Nanobody variants against a bacterial DUF2203 domain-containing protein

Target, DUF2203 domain-containing protein: MPEKFYSVEEANTLVPKLKPLLERIRATQEALARDKTVAAVREKASHNGGGLPARHLSELQRTVERDMRQLQEWGIVLRDPSIGLIDFLHQREGETVFLCWKLGESRVEWWHPVDTGIAGRQHL

Starting nanobody, numbered sequentially along the chain: QLQLQESGPGLVKPSETLSLTCTVSGGSILLVLFMWSWIRQPPGKGLEWIGHILLFQPTEYNPSLKNRVTISVDTSKNQFSLKLSSVTAADTAVYYCARSRGYDGYYDSRGQGTLVTVSS

The two are predicted to dock like this:
Amino acid sequence: MPEKFYSVEEANTLVPKLKPLLERIRATQEALARDKTVAAVREKASHNGGGLPARHLSELQRTVERDMRQLQEWGIVLRDPSIGLIDFLHQREGETVFLCWKLGESRVEWWHPVDTGIAGRQHL
Amino acid sequence: QLQLQESGPGLVKPSETLSLTCTVSGGSILLVLFMWSWIRQPPGKGLEWIGHILLFQPTEYNPSLKNRVTISVDTSKNQFSLKLSSVTAADTAVYYCARSRGYDGYYDSRGQGTLVTVSS
Repeated sequence: MPEKFYSVEEANTLVPKLKPLLERIRATQEALARDKTVAAVREKASHNGGGLPARHLSELQRTVERDMRQLQEWGIVLRDPSIGLIDFLHQREGETVFLCWKLGESRVEWWHPVDTGIAGRQHL
Repeated sequence: QLQLQESGPGLVKPSETLSLTCTVSGGSILLVLFMWSWIRQPPGKGLEWIGHILLFQPTEYNPSLKNRVTISVDTSKNQFSLKLSSVTAADTAVYYCARSRGYDGYYDSRGQGTLVTVSS
């Protein structure tokens, strides 16, 4: 797919859609990181060929895959699922940079060079 | 319990390609929300992040290594691999594979490490 470049305004238009998507991704990562749920699902699947816990795990995985594909379709890079940190491609003064946003921020107000991360970000 | 194990040649000649494989057991590399990472520790120095894969996202690499490194996944074997080209003595290190949830520097699982020596 061709790369999608965003203006600050275009990126901000997506924020209302990005919030619930990234909240779901963060919540799902936390659920999957709890080994007891994953271990229990795997143990039961091996004994009885995929009961309700195996179906639940498959549903979480499929939901997150759809969310990740939606980010790809928008050309948005997910950097850190645990805080919902994302980057948008942006042109600034003739250079390619990233606009960045994370859960908890009301608007897209930051950018950084392509070779840095959130630590190198500067206010717009 | 999730376990990671590095494997590959322990001796590589200068200018050649270092190739390592991480085998994951007790968990699935297809779990899409985790970062699967390579890190290394040169003798007497600190840990250096090499790069990681987050499925469905571009692979990320340490900028200082970016032009020499490739990380790939073999989902059928539940493995991910490192190739580092044009090695020199500076690439001698203990190499680890690891899993993380984010950029906070916390690896919730890490292999025991494998020493790779670059020497003629």

All structures and effects on binding described here are computed predictions, not measurements.

1. The first mutant combines Phe56Tyr, Gln57Tyr and Pro58Ile in CDR2, and its predicted affinity is lower than that of the starting design, which remains the reference. In the reference, Phe56 lies against target Glu65, Met68, Arg69 and Gln72, Gln57 hydrogen-bonds to the backbone of target Leu78, and Pro58 grazes target Val77. The mutant cannot be placed reliably on the target. Replacing the Gln57 amide may cost its hydrogen bond, but the three changes cannot be separated.

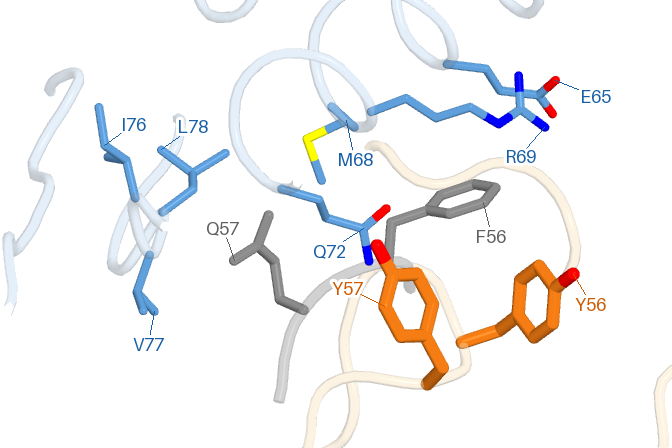
Gln57Tyr and Phe56Tyr laid onto the reference pose near target Met68, Gln72 and Leu78, with old side chains gray, new ones orange and target residues blue. Here and below, any dashes link polar atoms that lie close in one sampled model; only those that persist from model to model count as bonds in the text.

2. Leu33Val, in CDR1, gives a poorer predicted binder and is not kept. Leu33 rests on the helical target residues Ile25, Gln29 and Val64 and on nearby Thr28, and its backbone hydrogen-bonds to Gln29. Valine is shorter and may fill this site less well in the present context, although no dependable model of the complex is available to show it.

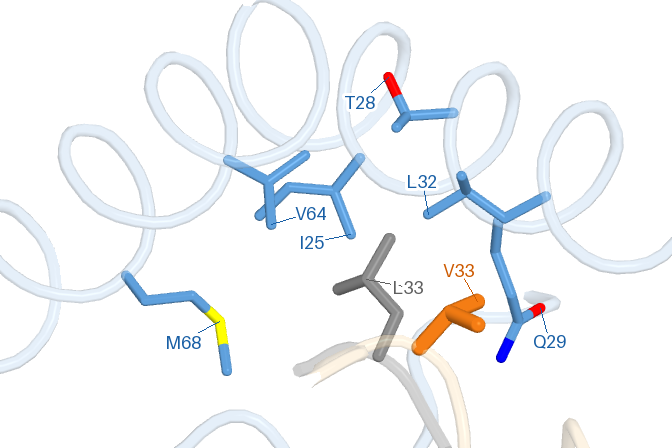
Leu33Val laid onto the reference pose, among target Ile25, Thr28, Gln29 and Val64.

3. With Met35Leu in CDR1, predicted affinity is much higher, and this mutant becomes the reference. Met35 only brushes target Arg79, Asp80 and Pro81, whereas Leu35 packs against Pro81, in the loop that follows a target strand. Elsewhere in the binder, Phe34 gains contact with target Gln29 and Leu33 loses contact with target Ile25. The branched, less flexible leucine probably fits the nonpolar proline ring better than methionine does.

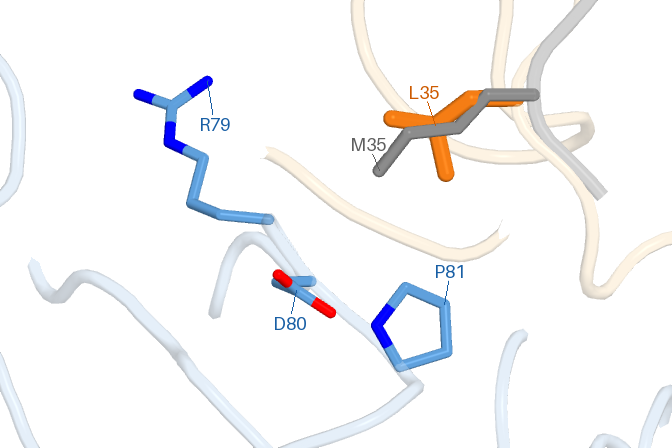
Met35Leu beside target Arg79, Asp80 and Pro81.

4. The CDR2 mutant Leu54Asp is a far poorer predicted binder and is discarded. Leu54 occupies a hydrophobic patch formed by target Met68, Leu78 and Pro81, and with aspartate there the binding mode is uncertain. The likely cost is twofold: nonpolar packing is lost, and a carboxylate would have to shed its water against side chains that cannot pair with it.

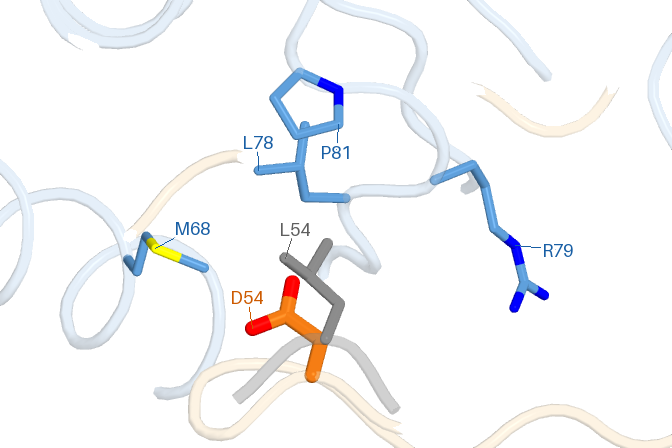
Leu54Asp superimposed on the reference pose, with target Met68, Leu78, Arg79 and Pro81.

5. Together, Leu33Ile, Phe56Trp and Tyr103Trp give much lower predicted affinity, so the reference stands. The original residues, one in each CDR, combine packing with backbone hydrogen bonds to target Gln29, Gln72 and Asp80, respectively. No convincing arrangement emerges for the mutant. Two bulky indoles and a β-branched isoleucine might disturb these close backbone approaches, but no single change can be blamed.

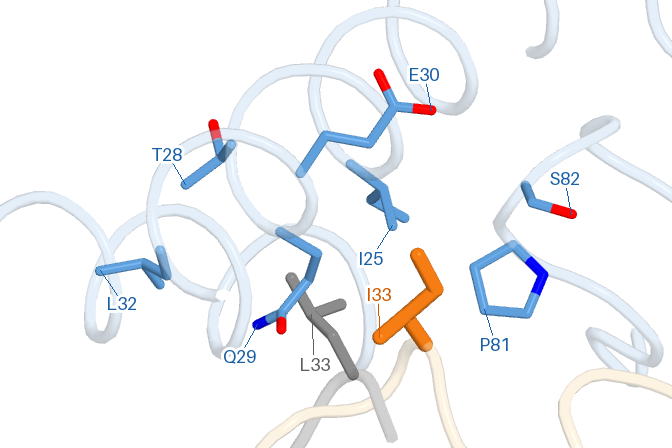
Leu33Ile with target Ile25, Thr28, Gln29, Leu32 and Pro81.

6. Val32Leu, in CDR1, leaves predicted affinity essentially unchanged and is not adopted. Val32 makes only glancing contact with target Val64, Glu65 and Met68. The longer leucine reaches Glu65 and packs against it, while binder Leu54 loses its contact with target Met68. The gain and the loss may simply cancel.

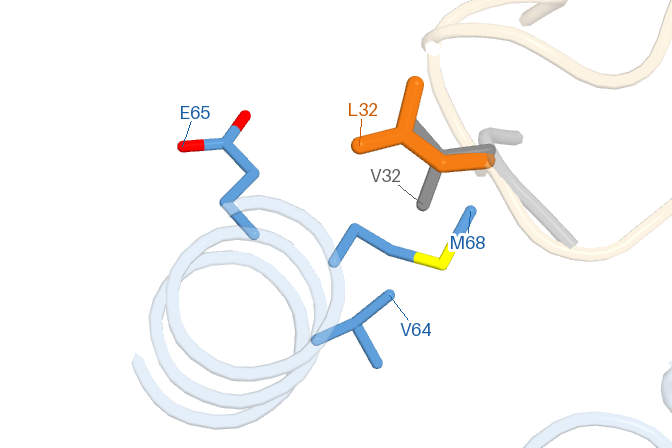
Val32Leu facing target Val64, Glu65 and Met68.

7. Predicted affinity is much lower for Phe56Leu, and the reference is retained. Phe56 lies along target Glu65 and Arg69, with its backbone hydrogen-bonded to target Gln72. In this background the flat ring may support CDR2 against the helix better than leucine can, but the mutant's position is too uncertain for its contacts to be read.

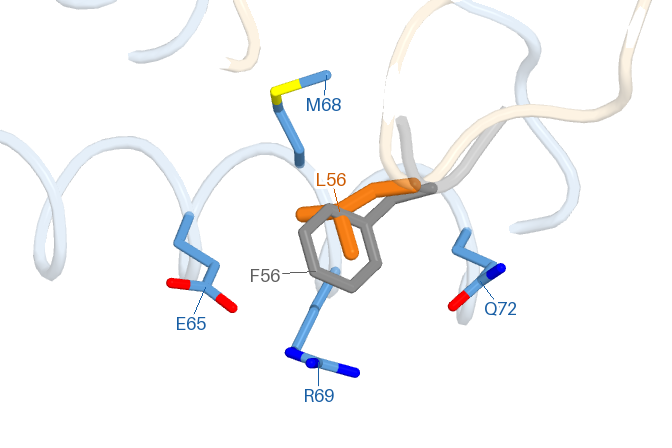
Phe56Leu laid onto the reference pose, next to target Glu65, Met68, Arg69 and Gln72.

8. Arg101Glu reverses a charge in CDR3 and yields a far poorer predicted binder, which is set aside. Arg101 packs against target Gln29 and hydrogen-bonds to it through both backbone and side chain. The mutant has no well-defined placement. Glutamate is shorter and its side chain cannot donate a hydrogen bond; repulsion from nearby target Glu30 may add to the penalty.

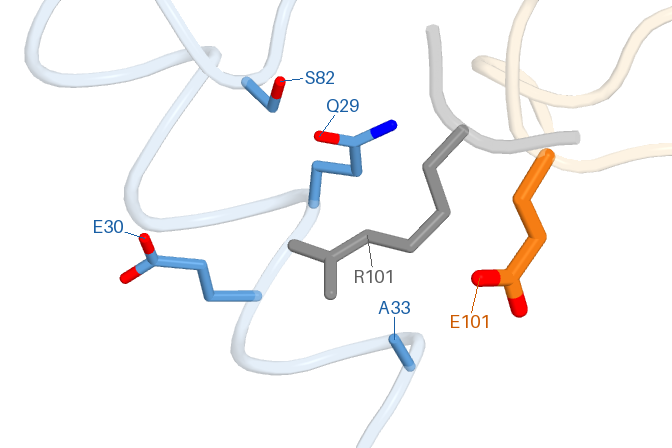
Arg101Glu near target Gln29, Glu30, Ala33 and Ser82.

9. The mutant carrying Leu31Phe, Leu33Asn and Tyr103Lys has much lower predicted affinity and is not carried forward. In the reference, Leu31 touches target Leu32, Leu33 contacts target Thr28, Gln29 and Val64, and Tyr103 leans on target Arg79. A polar asparagine in a partly nonpolar site and a lysine beside an arginine are both plausible liabilities. Without a trustworthy model of the complex, neither can be confirmed.

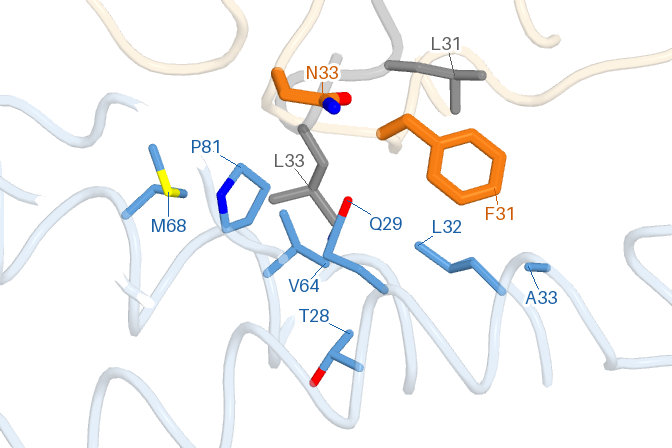
Leu33Asn and Leu31Phe with target Thr28, Gln29, Leu32 and Val64.

10. Pro58Tyr makes the nanobody a much poorer predicted binder, so proline stays. Pro58 sits against Val77 on the target strand, and the tyrosine mutant cannot be positioned with confidence. Proline restricts the backbone and may hold CDR2 in shape while offering a compact nonpolar surface. This reading is consistent with mutant 1, which also replaces it.

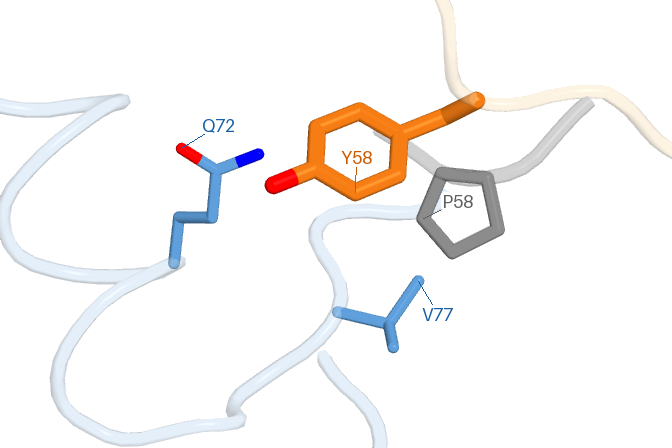
Pro58Tyr superimposed on the reference pose, near target Gln72 and Val77.

11. For Val32Ile, predicted affinity is lower, and valine is retained. Isoleucine packs against target Val64 and Glu65, which valine only skims, so the contacts do not explain the loss. Taken with mutant 6, the result shows that added contact from a larger side chain at this position need not improve the prediction.

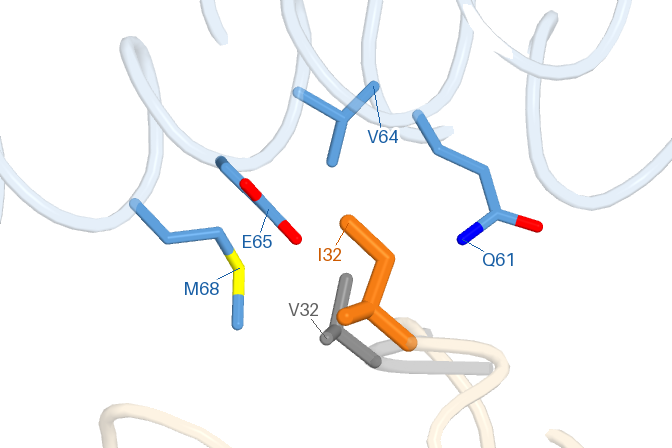
Val32Ile facing target Gln61, Val64, Glu65 and Met68.

12. Combining Leu31His, Leu35Glu and Arg101His produces a far poorer predicted binder, and the reference is unchanged. The replaced residues contact target Leu32, Pro81 and Gln29, respectively, and no reliable binding geometry is found for the mutant. Two hydrophobic side chains become polar or charged, and histidine lacks the reach of arginine. Any of these differences could contribute.

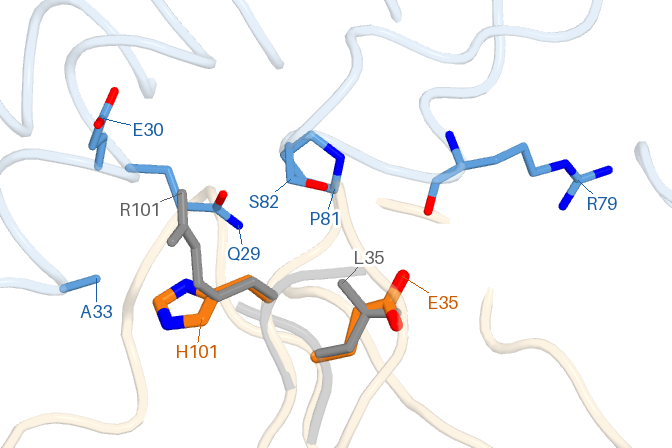
Arg101His and Leu35Glu laid onto the reference pose, with target Gln29, Glu30, Arg79 and Pro81.

13. Tyr103Thr, in CDR3, gives a better predicted binder and becomes the reference, with Leu35 retained. Tyr103 packs against target Arg79 and makes a backbone hydrogen bond to target Asp80. Threonine keeps that bond, moves its packing from Arg79 to Asp80 and adds a side-chain hydrogen bond to Asp80. A hydroxyl held close to the backbone appears to suit this acidic residue better than one at the far end of a ring.

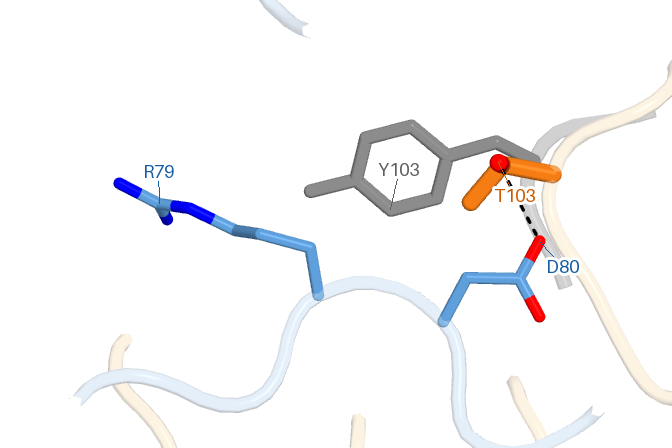
Tyr103Thr beside target Arg79 and Asp80.

14. Phe56Leu, now made in the Thr103 background, again has lower predicted affinity and is not kept. Phe56 contacts target Glu65 and Met68 and makes its backbone hydrogen bond to target Gln72. The mutant docks differently, placing Leu56 among target Ile25, Thr28, Gln29, Leu32, Val64 and Pro81. These contacts reflect a relocated binder, and they apparently do not compensate for losing the original arrangement.

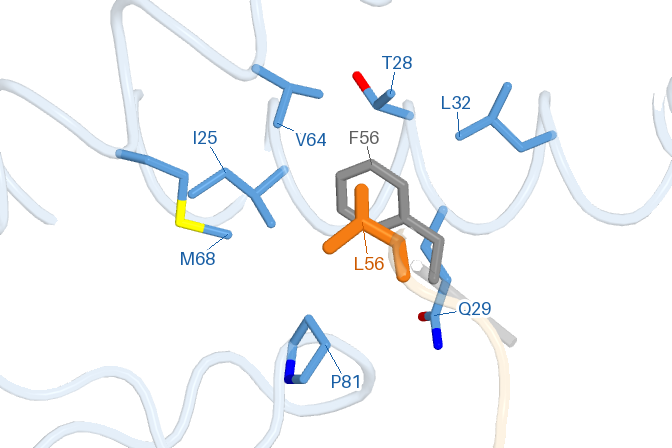
Phe56Leu with the reference binder laid onto the new pose, among target Ile25, Gln29, Leu32, Val64 and Pro81.

15. Leu33Val on the same reference is a much poorer predicted binder and is also dropped. Here too the nanobody adopts a different pose. Val33 still touches target Thr28, Gln29 and Val64 and adds target Leu32 and Gln61, but its backbone hydrogen bond switches from Gln29 to Gln61. The loss may owe more to this overall rearrangement than to local packing.

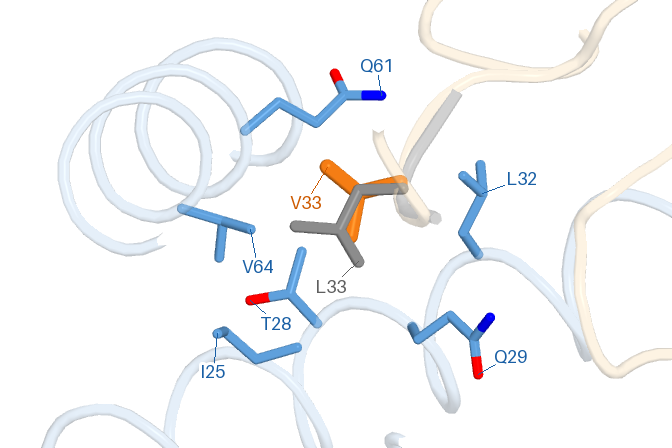
Leu33Val with the reference binder laid onto the new pose, near target Thr28, Gln29, Leu32, Gln61 and Val64.

16. When Leu30Ser, Leu33Val and Phe56Leu are made together, predicted affinity is higher, and all three changes enter the reference. Ser30 preserves the backbone hydrogen bond to target Gln61. Val33 keeps the bond to target Gln29 and packs against Gln29 and Val64, though no longer Thr28. Leu56 takes over the phenylalanine's contacts with target Glu65, Met68 and Gln72. Two changes that are unfavorable alone are thus accommodated in a combination that preserves the backbone bonds. Serine may help by replacing a leucine that does no packing, but it is not tested alone, and the contacts do not explain the gain.

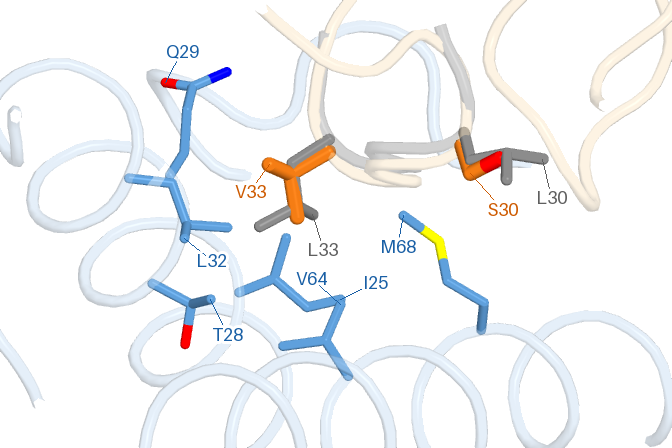
Leu33Val and Leu30Ser with target Thr28, Gln29, Leu32 and Val64.

17. Arg101Ser results in much lower predicted affinity, and arginine is kept. In this reference, Arg101 packs against target Gln29 and hydrogen-bonds to it only through the backbone. The serine mutant has no credible docked position. Since serine could in principle make the same backbone bond, the long arginine side chain itself seems to matter, in agreement with the glutamate and histidine mutants.

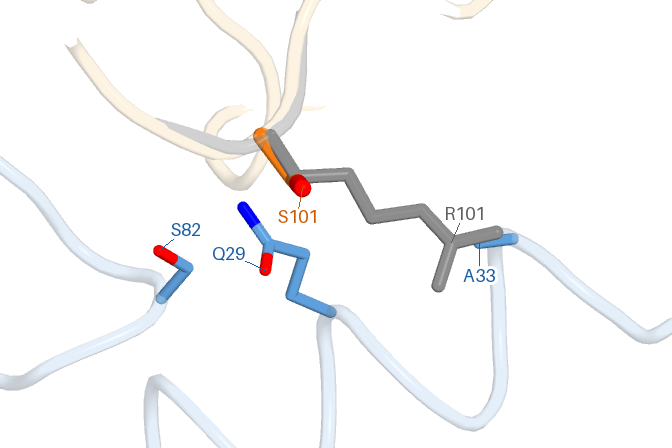
Arg101Ser superimposed on the reference pose, near target Gln29, Ala33 and Ser82.

18. The mutant with Ser30Asn, Phe34Tyr and Leu35Phe is a far poorer predicted binder and does not replace the reference. The pose shifts, and Asn30 loses the backbone hydrogen bond to target Gln61. Tyr34 scarcely reaches target Gln29, Leu32 and Ala33, against which Phe34 packs. Phe35 contacts target Asp80 as well as Pro81, but binder Pro58 comes away from target Val77. The three larger side chains may push the nanobody out of register, although their separate effects are unknown.

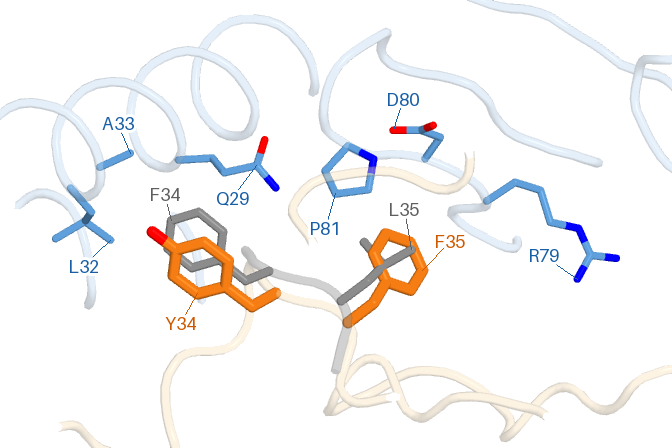
Phe34Tyr and Leu35Phe with target Gln29, Leu32, Ala33, Asp80 and Pro81.

The best design overall is mutant 16, which carries Leu30Ser, Leu33Val, Met35Leu, Phe56Leu and Tyr103Thr. Its predicted affinity is much higher than that of the starting nanobody, and its interface is modelled with confidence.

Final sequence: QLQLQESGPGLVKPSETLSLTCTVSGGSISLVVFLWSWIRQPPGKGLEWIGHILLLQPTEYNPSLKNRVTISVDTSKNQFSLKLSSVTAADTAVYYCARSRGTDGYYDSRGQGTLVTVSS

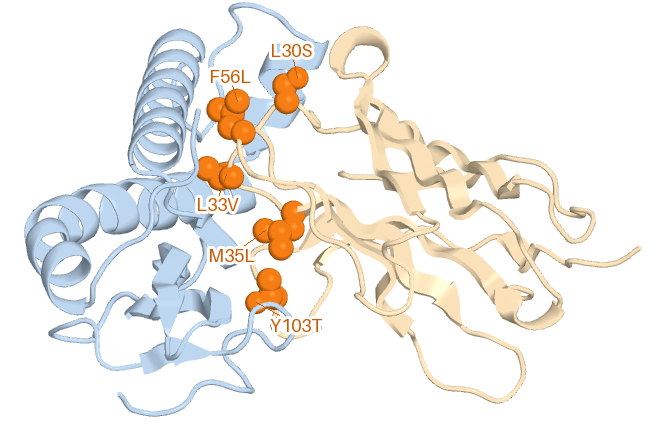
The final complex, with the target pale blue, the binder pale orange and side chains that differ from the start as orange spheres.

Against this target, the predictions favor a binder that spans the helices and the neighboring strand with moderately sized hydrophobic side chains and backbone hydrogen bonds. Leucine suits binder position 35, against target Pro81, and position 54, against target Leu78 and Pro81. Along the strand, a small hydrogen-bonding threonine at binder position 103 is preferred to tyrosine opposite target Asp80. Binder Gln57 bonds to the backbone of target Leu78, Pro58 covers target Val77, and Glu60, which is never varied, forms a salt bridge with target Arg79.

On the helices, target Gln29 is engaged by binder Val33, Phe34 and Arg101, and every mutant lacking that arginine fares much worse. Valine is sufficient at binder position 32. Binder positions 30, 33 and 56 make backbone bonds to target Gln61, Gln29 and Gln72 and are best treated as a set, since Val33 and Leu56 are favored together with Ser30 but not singly. The predictions disfavor an acidic residue at binder position 54 or 101, replacement of Pro58, and combinations that add bulk or polarity at the hydrophobic contacts. Extra local contact is no advantage in these models when it comes with a displaced pose.